Biochemist: What surface does this antibody Fv cover on its target, a PqqD family protein from Bacillota?

Structural biologist: A largely helical face and its adjoining loops, where hydrophobic side chains lie among polar and charged ones. Nothing here is measured: structures and effects on binding are all computed predictions.

Biochemist: The target sequence is: MDQNTNPEARNGDRKYRVRPGFVLREIAGEAAIIPVDGQGAFGNAIMAPNQTAAFLWKAFEQPRTIEEVVAAALEQFDAPRDTIRPAVEKFVMESLNLKTFEEVV

The starting Fv is: VH: QVQLQQPGAELVQPGTSVRLSCKASGYVFTFYFMHWVKQRPGQGLEWIGEINPEDGKTNYNEKFKTKATLTVDKSSSTAYMQLSSLTSEDSAVYYCTRSSLLLATFDYWGQGTLVTVSA VL: DIQMTQSPASLSASVGETVTITCRASGNINNYLAWYQQKQGKSPQLLVYNANILGDGVPSRFSGSESGTQYSLKINSLQPEDFGSYYCQHGFSYPFTFGSGTKLELK

Co-folded model of the target and the binder:
């Protein structure tokens, strides 16, 4: 039985989500990511994502695999899968490093 | 395969303007910022500014704010930089390079355009 | 503006040696730091981003580390293709700035 204890062997099954304590809000027609519980893990910046970043953020408000979000992005954007997937992967990795996303174990 | 294609060289006269092009392929043009970087011969790198191709919004290094104008054409996936009022100080290689929407990390670079402002 | 103070300006080393290049930021940049390699006559290429994450296809002999506002690029067991110039760059706040570069030459 394969198990979740070998991350490299099971990267396609990993789920990610927006960490609790961050919300996407629209302020004056622009989207912003706002820490809502006063935790300073995101540093001192509030991001103002564009429409593409807002789409990807919303897709991960529930636990999702990268493949599930790639499928959703392919329906939203008229672009080939091999251009969409690297962008989704990069967004997730950068969001994990910024501590706005977490892996769901 | 991500590519940013730039013309190799431009020879221009002082006091004129030039528009440099950067044709993007192999990725979704509007998912990444486009940046421009100056390198004078034998010298380091200077960030000129960025443009978001989705909406055309720009941010400039104050040093270049009156020198450079960044634009995009979404239909051709091409970024442009116009340099105005050229002087010998503008002779350099100019790179286009992209970053993600979240991090200003430049993962792919054009081959650069050598601008020579002749006396 | 945040300045990146890079050292050394030049470095001579032999194939098989290990070298370290450093950058110090004049203010807090929260690990928003990248390293680039530029070979003579070529465009820069990304080596490391977010202080310590290797770019795609970058050999594992490269590594980045950080301590406070000081950032280091380490190249283990130099190969002939590693000679060239290296630059750090912060992407924390406008304007983005580069270190002055380190030229790594074959001894």

Numbering is sequential along each chain, with no antibody scheme. Binder residues carry VH or VL, and the rest are the target's. What is the net effect of tyrosine in place of VH Ser100, in CDR-H3?

Structural biologist: A net gain in predicted binding, so this mutant becomes the incumbent, the best design so far. Serine lies against the target's Lys90 and hydrogen-bonds to Glu94. Tyrosine gives up that bond but rests against both, while the backbones of VH Leu101 and VH Leu102 gain hydrogen bonds to Glu94. The broad ring may seat the loop better on this helix.

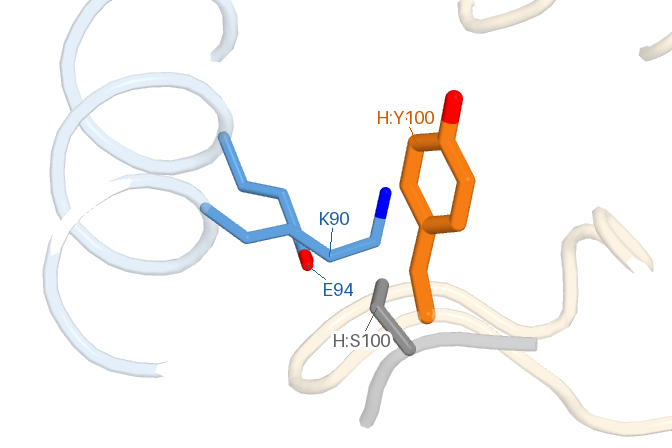
Tyrosine (orange) in place of VH Ser100 (gray), with the target's Lys90 and Glu94 in blue. Throughout, dashed lines are the polar contacts of just the one model drawn; the text counts only contacts that most of the models share.

Biochemist: What do you anticipate from isoleucine in place of VL Tyr49, in the framework?

Structural biologist: Essentially no change in modelled binding, so the incumbent stays. Tyrosine hydrogen-bonds to the target's Asn97, whereas isoleucine makes no lasting contact. Either that bond is worth little, or new CDR-H3 contacts with Thr52 and Glu94 compensate.

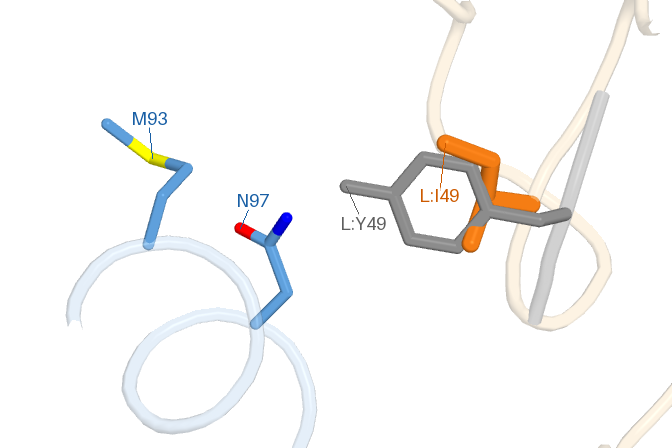
Isoleucine in place of VL Tyr49, with the target's Met93 and Asn97.

Biochemist: Where does the mutant with phenylalanine in place of VH Leu101 stand?

Structural biologist: Ahead in predicted binding, and it takes over. In this CDR-H3 position, leucine touches the target's Ala87 and Phe91. Phenylalanine keeps those contacts and the backbone bond to Glu94, and also lies against Ala53, Leu56, Lys90 and Glu94. The larger ring probably fills the mostly hydrophobic space between helices more completely.

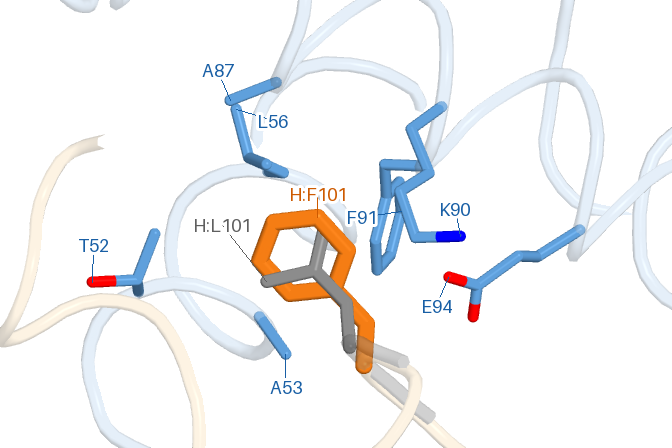
Phenylalanine in place of VH Leu101, with target residues including Ala53, Leu56, Ala87 and Phe91.

Biochemist: Does binding rise with asparagine in place of VH Thr105?

Structural biologist: No, it is predicted to fall steeply. The threonine has no persistent target contact, and the mutant cannot be placed reliably on the target, so contacts don't explain this. Threonine may help shape CDR-H3.

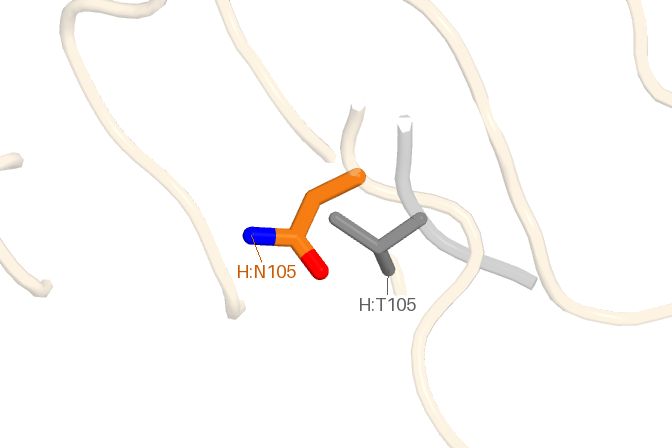
Asparagine in place of VH Thr105, with no target residue near enough to draw.

Biochemist: Would alanine in place of VH Val28, together with glutamine in place of VH Phe33, beat the incumbent?

Structural biologist: Most likely, yes, by the prediction, and both CDR-H1 mutations carry forward. Valine rests on the target's Ala79 and Thr83, while alanine only grazes Thr83. Phenylalanine lies against Asn50, which glutamine merely brushes. Elsewhere, VH Leu102 trades Ile33 for Met47, and VH Phe101 loses Leu56. These lighter contacts don't explain the gain, and neither mutation can be credited alone.

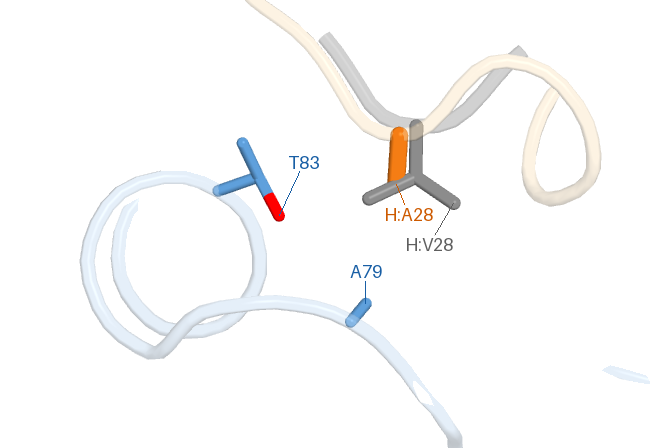
Alanine in place of VH Val28, with the target's Ala79 and Thr83.

Biochemist: Does glutamate in place of VH Arg98 leave the target bound more firmly?

Structural biologist: No, less firmly in the model. Arginine sits near the target's Lys90, positive beside positive, and glutamate turns that into a salt bridge. But VH Phe101 loses its packing against Lys90 and Glu94, although it regains Leu56. Arginine may support CDR-H3 from its base, which could matter more than an extra charge pair.

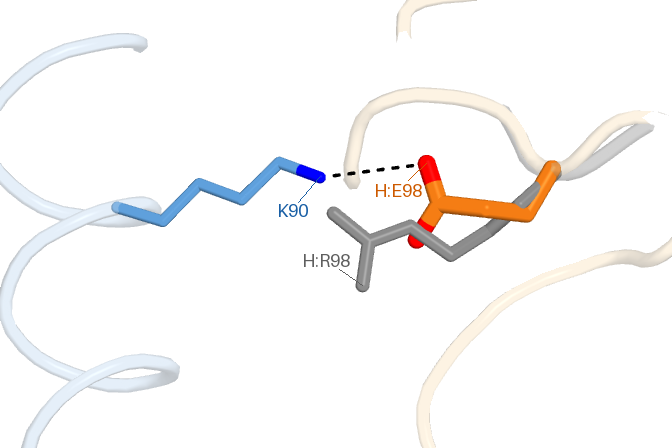
Glutamate in place of VH Arg98, with the target's Lys90.

Biochemist: What is the net effect of leucine in place of VH Phe31 plus isoleucine in place of VL Tyr32?

Structural biologist: A net loss in computed binding. In CDR-H1, phenylalanine covers the target's Thr52, Phe77, Ile84 and Ala87; leucine keeps only the first two, and the backbone hydrogen bond shifts from Asn50 to Thr52. In CDR-L1, tyrosine's contact with Ala45 gives way to a glancing touch on Ile46. Losing either ring could be responsible.

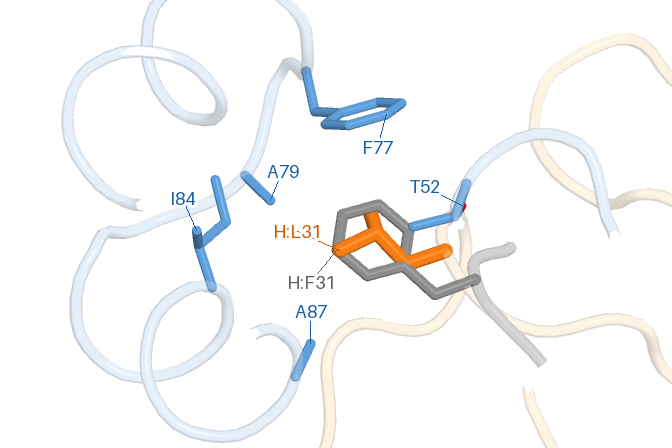
Leucine in place of VH Phe31, with the target's Thr52, Phe77, Ala79, Ile84 and Ala87.

Biochemist: What would you expect from lysine in place of VH Tyr32?

Structural biologist: A large predicted decline. This CDR-H1 tyrosine leans on the target's Lys90. The mutant has no trustworthy bound structure, but replacing a ring with a positive charge beside Lys90 plausibly costs packing and adds repulsion.

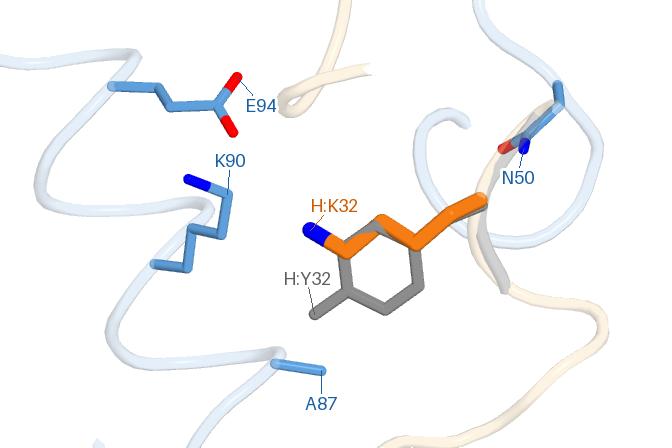
Lysine in place of VH Tyr32, laid onto the earlier design's pose, with the target's Asn50, Ala87, Lys90 and Glu94.

Biochemist: Where does a mutant stand with tryptophan in place of VH Leu103 and proline in place of VL Phe92?

Structural biologist: Far behind the incumbent in modelled binding. Leucine touches the target's Leu98, and tryptophan adds Met47 and Thr100. However, VH Leu102 loses Met47 and its backbone bond to Glu94, and VH Phe101 no longer packs against Glu94. Proline, in CDR-L3, keeps phenylalanine's contact with Ala45. Tryptophan may crowd its neighbours, or proline may distort its own loop; the effects can't be separated.

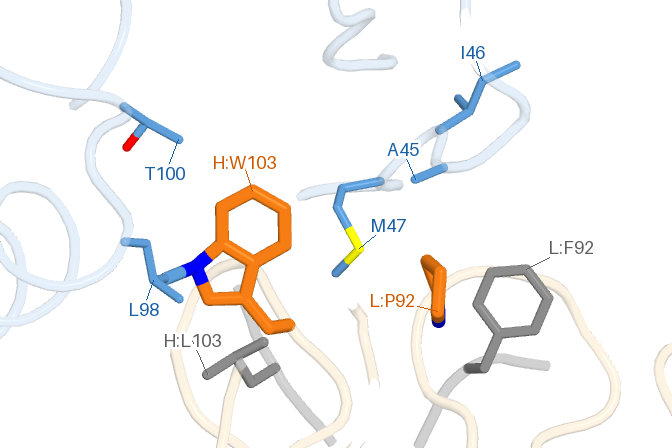
Tryptophan in place of VH Leu103 and proline in place of VL Phe92, with the target's Ala45, Ile46, Met47, Leu98 and Thr100.

Biochemist: Does binding rise with tyrosine in place of VH Phe31?

Structural biologist: No, the prediction is a sharp fall. No dependable complex emerges, so the new contacts are unknown. Phenylalanine sits among the target's Thr52, Phe77, Ile84 and Ala87, a mostly nonpolar site that may offer an added hydroxyl neither room nor a suitable partner.

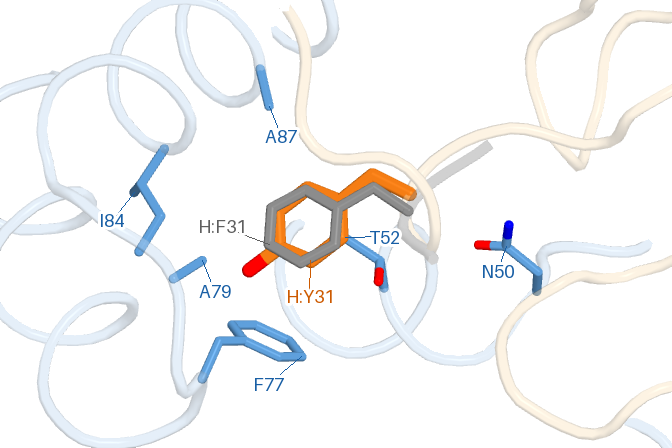
Tyrosine in place of VH Phe31, laid onto the earlier design's pose, with target residues including Thr52, Phe77, Ile84 and Ala87.

Biochemist: Would valine in place of VH Leu102, with leucine in place of VL Phe92, beat the incumbent?

Structural biologist: Probably not; it is predicted to fall far short. VH Leu102 nestles against the target's Met47, Phe91 and Leu98, with its backbone bonded to Glu94. Valine loses that bond and only skims Ala53, Phe91 and Leu98, while the new VL leucine hardly reaches Ala45. VH Tyr32 and VH Phe101 also lose packing on Lys90. The smaller side chains seem to loosen the wider interface, though either mutation could be the cause.

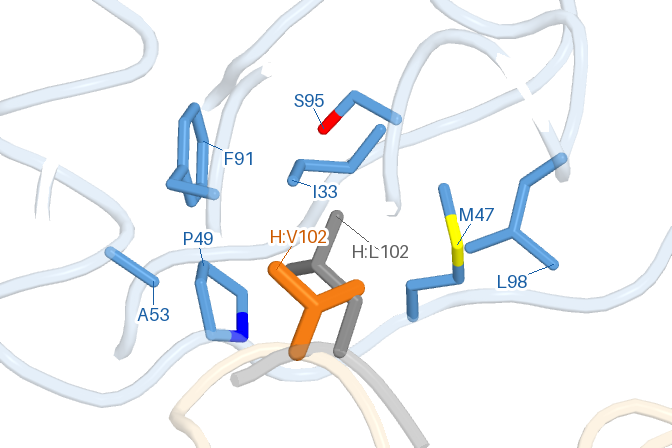
Valine in place of VH Leu102, with target residues including Met47, Ala53, Phe91 and Leu98.

Biochemist: Is the target held more firmly with glutamate in place of VH Asp107, in CDR-H3?

Structural biologist: No, about as firmly in the model, so aspartate stays. Both acids form a salt bridge with the target's Lys90, suggesting that the extra length is tolerated when the charge is kept.

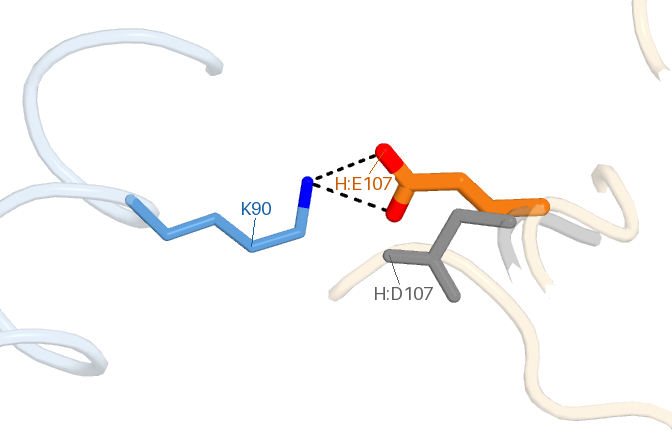
Glutamate in place of VH Asp107, with the target's Lys90.

Biochemist: And the net effect of isoleucine in place of VH Asp107?

Structural biologist: A large net loss in predicted binding. How this mutant would sit is uncertain, but isoleucine cannot form the salt bridge to the target's Lys90. Taken with the glutamate result, that suggests the negative charge matters, perhaps for loop shape too.

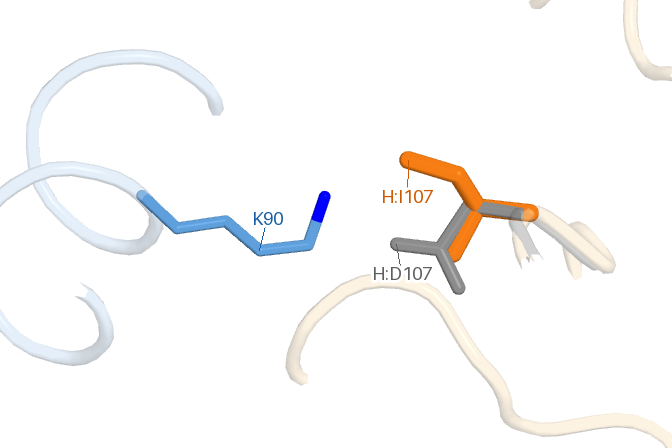
Isoleucine in place of VH Asp107, laid onto the earlier design's pose, with the target's Lys90.

Biochemist: What do you anticipate from isoleucine in place of VH Leu102?

Structural biologist: A decline in computed binding. Both isomers touch the target's Met47, Phe91 and Leu98 and keep the backbone bond to Glu94, so the contacts don't account for it. Branching next to the backbone, which valine shares, may fit less comfortably here.

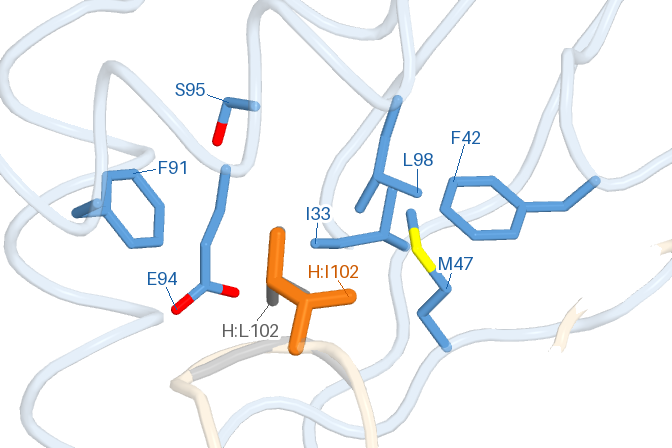
Isoleucine in place of VH Leu102, with target residues including Met47, Phe91, Glu94 and Leu98.

Biochemist: Where does the mutant with serine in place of VH Phe101 and proline in place of VL Asn30 stand?

Structural biologist: Far behind the incumbent in predicted binding, with no reliable bound arrangement. Serine is too small and polar to replace a ring lying against the target's Ala53, Ala87 and Phe91. The asparagine only brushes Phe42, Asn44 and Ala45, so I suspect the lost ring, but proline could also disturb CDR-L1.

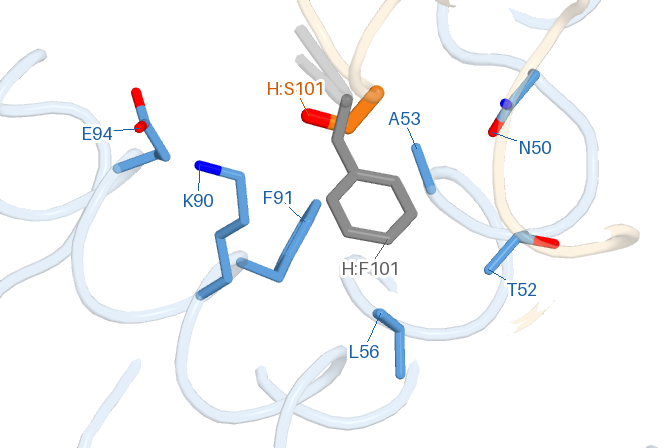
Serine in place of VH Phe101, with target residues including Thr52, Ala53, Lys90, Phe91 and Glu94.

Biochemist: Which design is best overall?

Structural biologist: The one carrying VH Ala28, VH Gln33, VH Tyr100 and VH Phe101, predicted to bind far better than the start. Its sequence is: VH: QVQLQQPGAELVQPGTSVRLSCKASGYAFTFYQMHWVKQRPGQGLEWIGEINPEDGKTNYNEKFKTKATLTVDKSSSTAYMQLSSLTSEDSAVYYCTRSYFLLATFDYWGQGTLVTVSA VL: DIQMTQSPASLSASVGETVTITCRASGNINNYLAWYQQKQGKSPQLLVYNANILGDGVPSRFSGSESGTQYSLKINSLQPEDFGSYYCQHGFSYPFTFGSGTKLELK

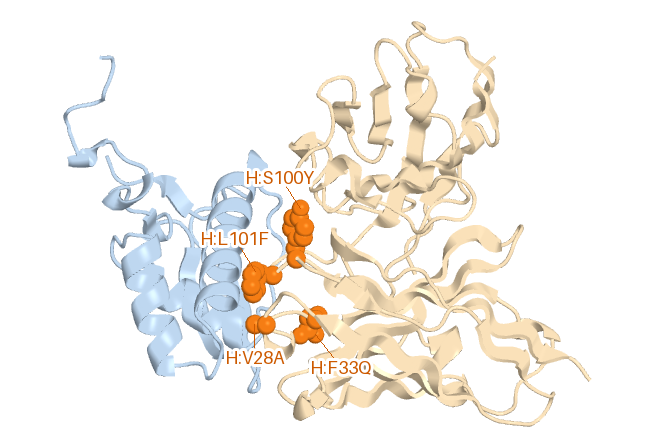
The whole final complex, with the target pale blue, the binder pale orange and the side chains that differ from the start as orange spheres.

Biochemist: So what does this target want from a binder?

Structural biologist: The predictions favor closely fitted hydrophobic side chains, mainly from CDR-H3. VH Tyr100 lies across the target's Lys90 and Glu94, VH Phe101 reaches Ala53, Ala87 and Phe91, and VH Leu102 meets Met47, Phe91 and Leu98, with the last two binder residues also bonding to Glu94 through their backbones. They also favor phenylalanine at VH position 31 against Phe77 and Ile84, and, beside Lys90, tyrosine at VH position 32 and an acid at VH position 107.

They argue against a hydroxyl on VH Phe31, lysine at VH position 32, branching near the backbone at VH position 102, and a nonpolar replacement for VH Asp107. They also favor keeping VH Arg98 and VH Thr105, which may support the loop. An added contact, even a salt bridge, need not improve predicted binding when the central CDR-H3 packing slips.